Side-chain recognition between a nanobody and a DUF1870 family protein

Target, a DUF1870 family protein from Enterobacteriaceae: MNRLALIACRRILFLEVEEAATHIAEVSQRTWRYYESGRTQIPATLAEKMEKLMQYHAVIKERMTKDADEHRQKGEGRQVVPYYLTFEDYQKETGLDDVIGFRLDQSVKASLYLEDKVVFY

Starting nanobody, numbered sequentially along the chain: EVQLVESGGGLVQPGGSLTLSCAASGSTISDYYMAWYRQAPGKKRELVAGIDSEGKAKYMDSVKGRFTISRDNAKNSVYLQMNSLRAEDTAVYYCAAADKKPKILNYWGQGTLVTVSS

The predicted pose of the binder on its target:
Amino acid sequence: MNRLALIACRRILFLEVEEAATHIAEVSQRTWRYYESGRTQIPATLAEKMEKLMQYHAVIKERMTKDADEHRQKGEGRQVVPYYLTFEDYQKETGLDDVIGFRLDQSVKASLYLEDKVVFY
Amino acid sequence: EVQLVESGGGLVQPGGSLTLSCAASGSTISDYYMAWYRQAPGKKRELVAGIDSEGKAKYMDSVKGRFTISRDNAKNSVYLQMNSLRAEDTAVYYCAAADKKPKILNYWGQGTLVTVSS
């Protein structure tokens, strides 16, 4: 995984630099910026964590796509799903306290919206 | 992979009680966050109660003191005891589970209907 792939994966996951640094790599924001600039080599362990997280994003997207397709096949139109704008709203509405989970939820749903699979409320 | 099946829904009079069950299969749920959601016709799906792997429970305000969520990891099951039922509790109730990490509600049951009517 090179620096450009790291940047692209972080942005696909809707993660801010601080969130990725803290919750994926457990490093400072400064250290993460050094990975993305190429000043510091990306550790193999970080590359593996990012690849696993991208695989999990694909798994969640596949499951939500199945649900949306089944909803449409029943003649009920596009599935209406919640879209959480803040971590506080995500915590309140789901009971979950996981920043990565929040960003995955946003990222996958945005992709489904782009593909005309869902609408938000 | 977890499969969730709800049971125990039905017709009940106002002030009555009902126990919902959620049986899980495919994997043990001992490390999972488990939740009950409900959806009334024309309304958005809302969190009713959640319980973490350590047994700490959360409730929406309108059900506090009336509903109790519990888990039995030996039976791989989650329960919702509903007391003092009201007409506004009428909804389809869904069991949901969040994976260990990253925690996202990834598994849903098909739902069980609760109708509170005189």

All structures and binding effects described here are computed predictions, and none has been measured.

1. The edit K101Y, in the binder's CDR3, gives a higher predicted affinity than the starting design. Lys101 only grazes target Asp98, whereas Tyr101 lies against the target's helical residues Leu53 and Tyr56. An aromatic ring probably suits this largely nonpolar surface better than a flexible, charged chain. Elsewhere, binder Asn106 gains side-chain contact with target Arg63, and binder Tyr107 a hydrogen bond to it, while binder Glu1 loses its salt bridge there. Binder Pro102 and Ile104 lose touch with target Ile100 and Tyr56, respectively. This variant becomes the parent, the design on which further edits are made.

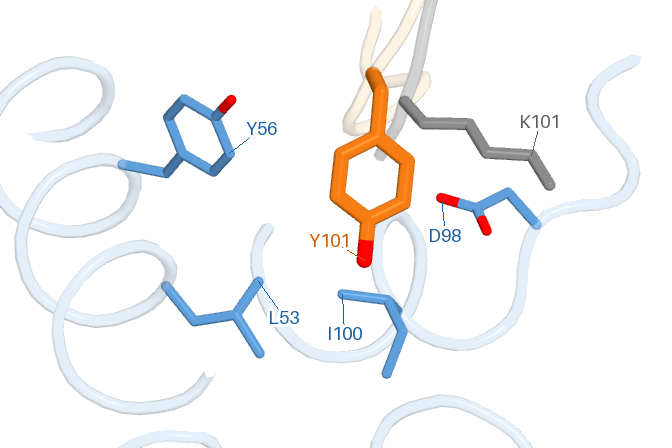
K101Y beside target Leu53, Tyr56, Asp98 and Ile100, with the old side chain gray, the new one orange and target residues blue. These views use one predicted model apiece and draw its polar contacts as dashes; the text counts only contacts that most of the models share.

2. With P102L+L105S+N106W, all in CDR3, predicted affinity is much lower. In the parent, Pro102 rests against target Tyr56 and Leu104, Leu105 against target Thr94, and Asn106 against target Ile60 and Arg63. The variant has no reliably modelled binding position. Losing proline's rigidity, shortening the leucine or adding a bulky indole could each disturb the loop, but their effects cannot be separated. The parent stays.

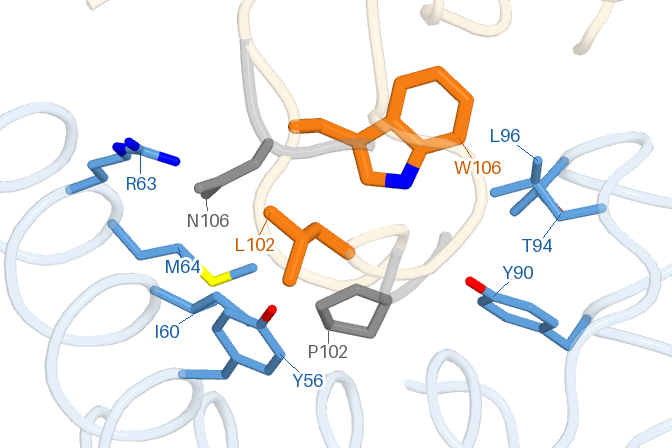
P102L and N106W superimposed on the parent's pose, with target residues including Tyr56, Ile60, Arg63 and Met64.

3. Predicted affinity is higher for K58R+N106L. In CDR2, Lys58 scarcely reaches target Gly95, while Arg58 lies against it and hydrogen-bonds to its backbone. In CDR3, Leu106 keeps the asparagine's contacts with target Ile60 and Arg63 and extends to Met64, although binder Tyr107 loses its hydrogen bond to Arg63. Leucine plausibly matches this hydrophobic helical face better than an amide does, but the variant isolates neither edit. Both are carried forward.

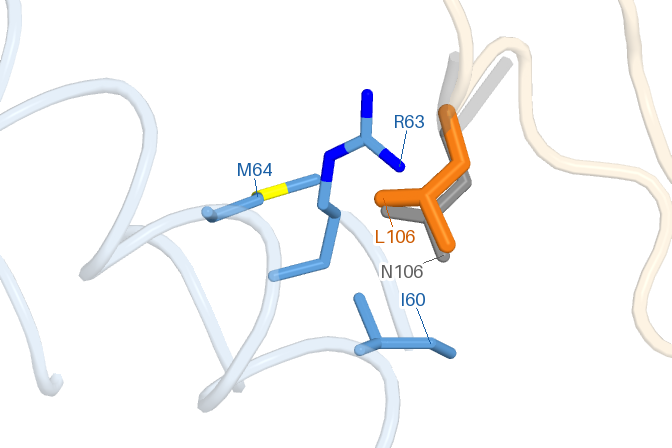
N106L beside target Ile60, Arg63 and Met64.

4. The CDR3 pair Y101F+K103V leaves predicted affinity much lower. Tyr101 touches target Tyr56 in this parent, whereas Phe101, lacking the hydroxyl, touches target Leu53 instead. Val103 keeps the lysine's contacts with target Leu96 and Asp98 but loses the hydrogen bond from its backbone to target Tyr90. Binder Leu106 also parts from target Met64. A shifted ring or a β-branched valine may alter how the loop sits, and neither edit is kept.

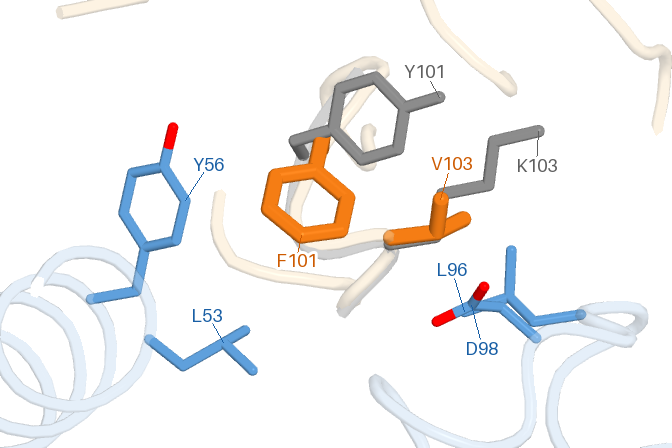
K103V and Y101F with target Leu53, Tyr56, Leu96 and Asp98.

5. On its own, Y33T in CDR1 makes predicted affinity much lower. Tyr33 hydrogen-bonds to the backbone of target Thr94 and covers the adjoining loop residues Gly95 and Leu96. Threonine retains only the Leu96 contact, and binder Ile104 loses contact with target Asp105. Threonine also carries a hydroxyl, but its side chain is probably too short to deliver it to the same place. The parent keeps Tyr33.

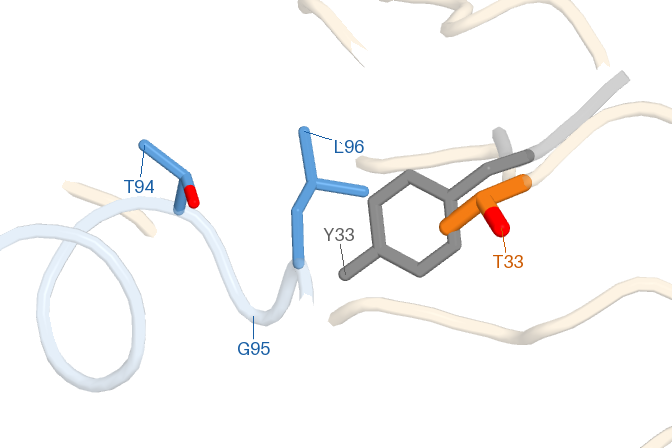
Y33T beside target Thr94, Gly95 and Leu96.

6. For Y33H, predicted affinity is again much lower than the parent's. His33 touches target Leu96 but makes neither the tyrosine's hydrogen bond to Thr94 nor its contact with Gly95. The binder's framework Leu47 also loses touch with target Thr94. A polar aromatic ring is apparently insufficient, which suggests that the site needs tyrosine's combination of ring, length and terminal hydroxyl. The edit is dropped.

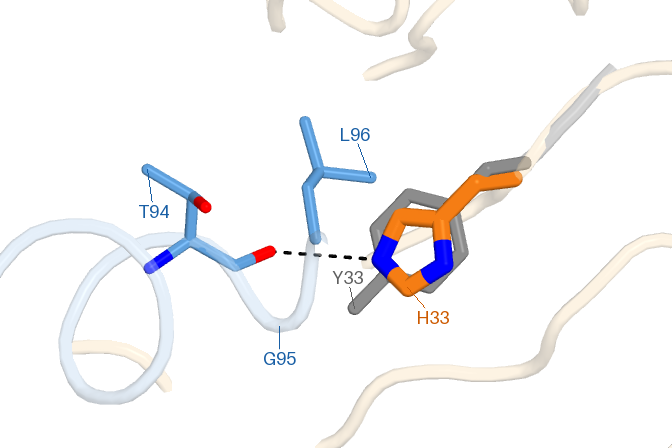
Y33H beside target Thr94, Gly95 and Leu96.

7. The variant Y101W+I104P+L106A has a much lower predicted affinity. In the parent's CDR3, Tyr101 meets target Tyr56; Ile104 sits among target Ile60, Gly101, Leu104 and Asp105; and Leu106 spans target Ile60, Arg63 and Met64. No dependable complex emerges for the variant. Tryptophan adds bulk, proline restricts the backbone and alanine removes nonpolar surface, so any of them could contribute. The parent is unchanged.

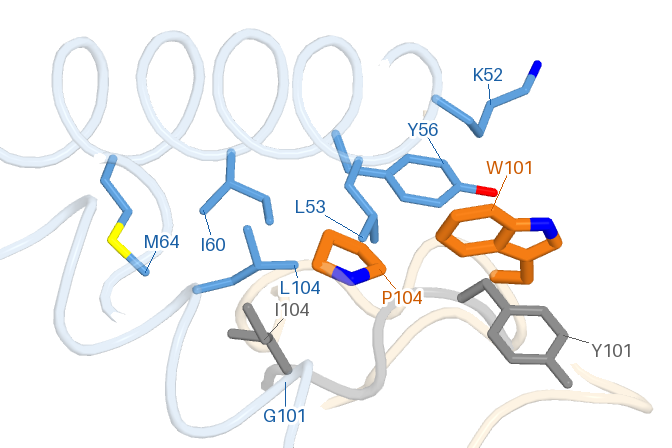
I104P and Y101W overlaid on the parent's pose, with target residues including Leu53, Tyr56, Ile60 and Leu104.

8. Combining Y33Q+L105Q gives a much lower predicted affinity. Both parent residues engage target Thr94, Tyr33 by a hydrogen bond to its backbone and Leu105 by side-chain packing. The model cannot place the variant with confidence. Flexible, polar glutamines may be poor substitutes around Thr94, although replacing Tyr33 alone is already costly in variants 5 and 6, so the part played by L105Q is unknown. Neither edit is retained.

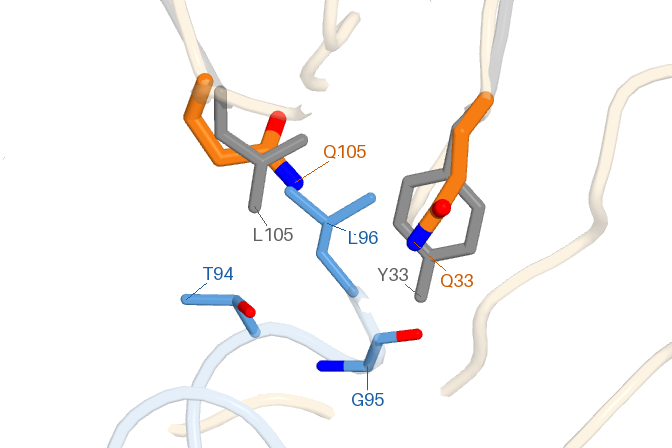
Y33Q and L105Q laid over the parent's pose, near target Thr94, Gly95 and Leu96.

9. Predicted affinity is much lower after the single CDR3 edit I104R. Ile104 fits between the target's helical residues Ile60, Gly101, Leu104 and Asp105, while the arginine variant has no well-defined placement. Target Asp105 might seem to invite a salt bridge, but the rest of the site is nonpolar and probably accommodates a long, charged side chain poorly. The parent stands.

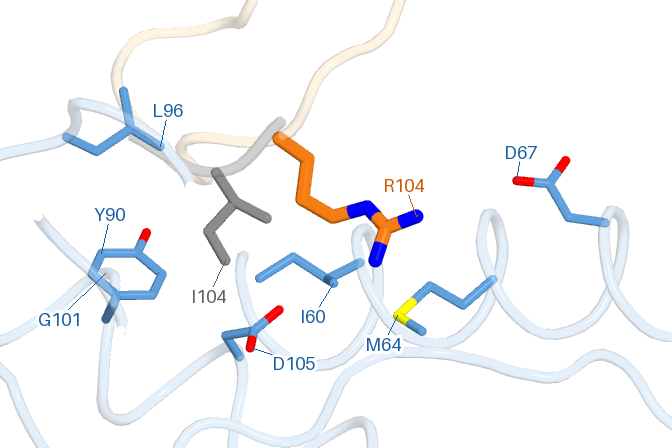
I104R with target residues including Ile60, Met64, Asp67, Gly101 and Asp105.

10. With R58S in CDR2, predicted affinity is about the same. Arg58 touches target Gly95 and hydrogen-bonds to its backbone, whereas Ser58 makes no persistent contact with the target. The arginine's bond therefore seems to add little, perhaps because water serves the backbone equally well. By inference, N106L is the likelier source of the gain in variant 3. The parent keeps Arg58.

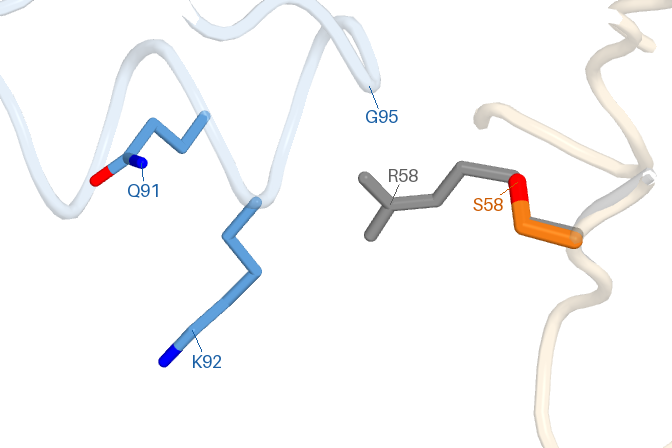
R58S near target Gln91, Lys92 and Gly95.

11. Y33V+K103H+L105Q results in a much lower predicted affinity. In the parent, Tyr33 and Leu105 converge on target Thr94, while Lys103 runs along target Leu96 and Asp98 and bonds through its backbone to target Tyr90. The variant's position on the target is uncertain. Valine cannot supply tyrosine's hydrogen bond, which may be enough to explain the loss, though the other edits could add to it. All are discarded.

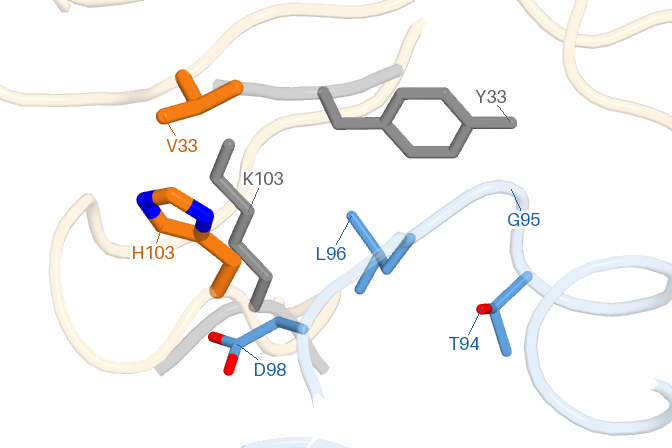
K103H and Y33V with target Thr94, Gly95, Leu96 and Asp98.

12. For D52Y+A98S+I104L, predicted affinity is higher. In CDR2, Asp52 has no lasting target contact, whereas Tyr52 reaches the backbone of target Gly95 with a hydrogen bond. In CDR3, Ser98 touches target Leu96 as alanine does. Binder Leu104 keeps the isoleucine's contacts with target Ile60, Gly101 and Asp105, though not with target Leu104. Binder Tyr33 now also presses against target Thr94. Fuller engagement of this stretch of target backbone is a plausible explanation, but no edit can be credited alone. The variant becomes the parent.

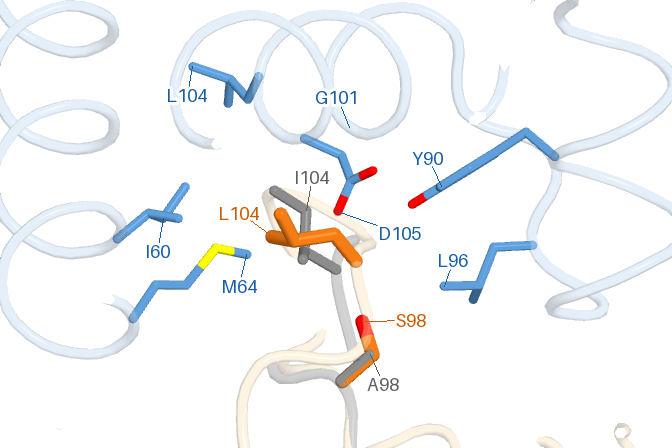
I104L and A98S with target residues including Ile60, Leu96, Gly101, Leu104 and Asp105.

13. The pair Y33R+Y101T has a much lower predicted affinity than the new parent. It removes aromatic rings from separate patches, with Tyr33 lying over target Thr94, Gly95 and Leu96, and Tyr101 against target Leu53 and Tyr56. No trustworthy arrangement is found for the variant. A flexible cation and a short alcohol are unlikely to reproduce those flat surfaces, and the parent keeps both tyrosines.

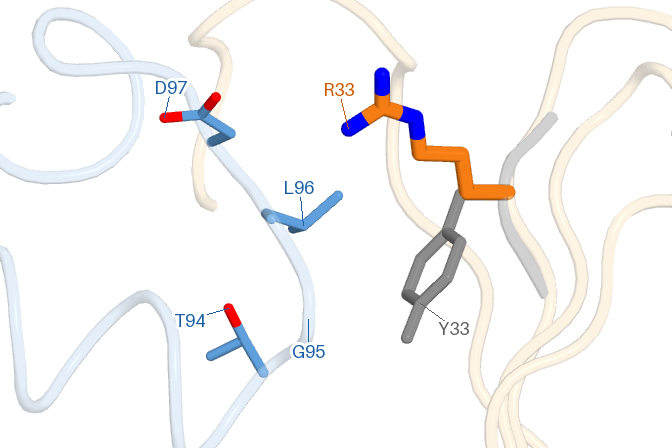
Y33R superimposed on the parent's pose, beside target Thr94, Gly95, Leu96 and Asp97.

14. Predicted affinity is lower with Y101L+K103Q+L104M in CDR3. Leu101 only brushes target Tyr56, where tyrosine covers both Leu53 and Tyr56. Gln103 still touches target Leu96 and Asp98 and keeps its backbone hydrogen bond to target Tyr90, but loses the one to Asp98. Met104 preserves the leucine's contacts and adds target Leu104. The losses at binder positions 101 and 103 may outweigh that addition, and the edits are not kept.

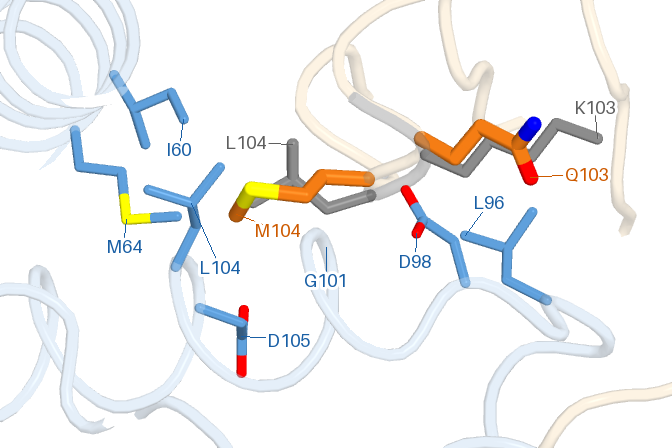
L104M and K103Q with target residues including Ile60, Leu96, Asp98, Leu104 and Asp105.

15. With Y33W+L105D, predicted affinity is much lower. The parent's Tyr33 and Leu105 both lie against target Thr94, and the variant cannot be positioned reliably. Tryptophan is aromatic but larger than tyrosine and lacks its hydroxyl, while aspartate puts a charge where a nonpolar chain meets the target. Either change could spoil the fit, and the parent remains.

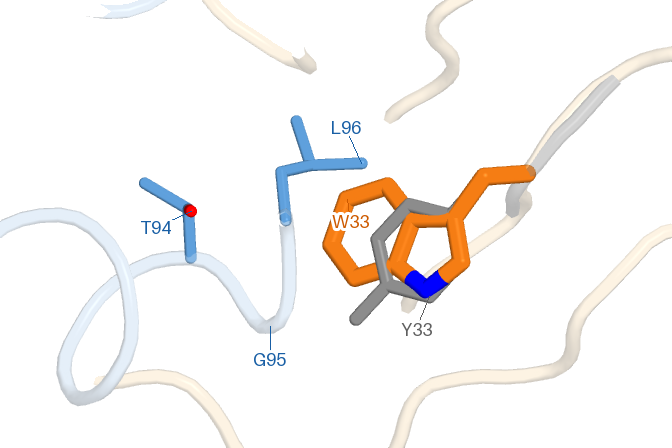
Y33W overlaid on the parent's pose, beside target Thr94, Gly95 and Leu96.

16. R58L+S98A+L105D makes predicted affinity much lower. In the parent, Arg58, Ser98 and Leu105 touch target Gly95, Leu96 and Thr94, respectively; the variant yields no convincing complex. Because position 58 tolerates serine and Ala98 occurs in earlier parents, L105D is the leading suspect, although it is not isolated. A carboxylate would be costly to strip of water against target Thr94. None of the edits is adopted.

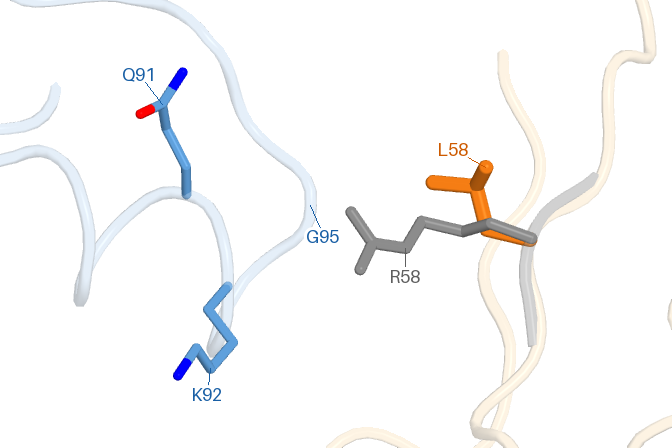
R58L laid over the parent's pose, near target Gln91, Lys92 and Gly95.

17. The variant R58Y+L106N shows a lower predicted affinity. Tyr58 keeps the arginine's contact with target Gly95 and adds a hydrogen bond to the backbone of target Lys92. Asn106 retains target Arg63 but gives up the leucine's contacts with Ile60 and Met64. Together with variants 3 and 10, this suggests that hydrophobic contact at binder position 106 matters more than a hydrogen bond from position 58. The parent is retained.

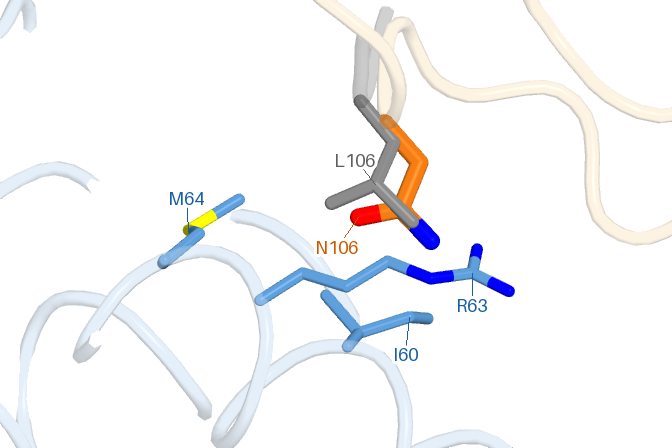
L106N beside target Ile60, Arg63 and Met64.

18. Predicted affinity is much lower for Y33N+Y52V+Y101N, which replaces a tyrosine in each CDR. In the parent, Tyr33 and Tyr52 hydrogen-bond to the backbone of target Thr94 and Gly95, respectively, and Tyr101 leans on target Leu53 and Tyr56. How the variant would sit is unresolved. Its shorter side chains probably cannot span the same distances, though their separate costs are unknown. The edits are dropped.

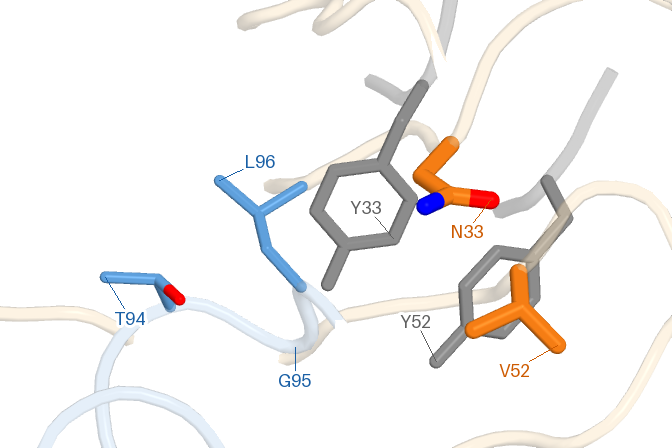
Y33N and Y52V with target Thr94, Gly95 and Leu96.

The best design overall is variant 12, which carries D52Y+K58R+A98S+K101Y+I104L+N106L relative to the start. Its predicted affinity is much higher than the starting nanobody's, and its interface is modelled with confidence.

Final sequence: EVQLVESGGGLVQPGGSLTLSCAASGSTISDYYMAWYRQAPGKKRELVAGIYSEGKARYMDSVKGRFTISRDNAKNSVYLQMNSLRAEDTAVYYCAASDKYPKLLLYWGQGTLVTVSS

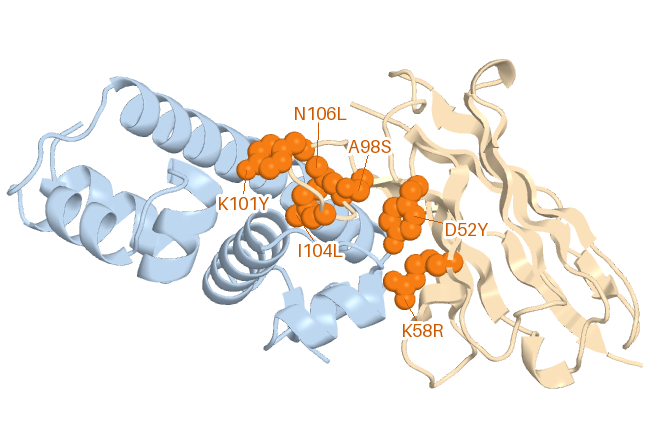
The whole final complex, with the target pale blue, the binder pale orange and the side chains that differ from the start as orange spheres.

The predictions favor a binder that engages both the target's Thr94–Asp98 stretch and the neighboring helical surface. Along that stretch, they favor tyrosine at binder position 33, where it combines ring contact with a hydrogen bond to the target backbone. Tyr52 offers a similar bond, although its benefit is seen only alongside other edits. Binder Leu105 supplies nonpolar contact with target Thr94, and the backbone of binder Lys103 bonds to target Tyr90 and Asp98. The binder's framework residues Tyr37 and Leu47 adjoin this patch at target Glu93, but are untested.

On the helices, the predictions favor tyrosine at binder position 101 against target Leu53 and Tyr56, leucine or isoleucine at position 104 against target Ile60 and Gly101, and leucine at position 106 across target Ile60, Arg63 and Met64. Binder position 58 appears more permissive, accepting serine about as well as arginine.

The clearest changes to avoid are replacing binder Tyr33 and placing arginine at position 104, since single edits there give much lower predicted affinity. Combined edits also argue, less directly, against polar or charged residues at position 105, small or polar ones at 106, and replacement of Tyr101, Pro102 or Lys103.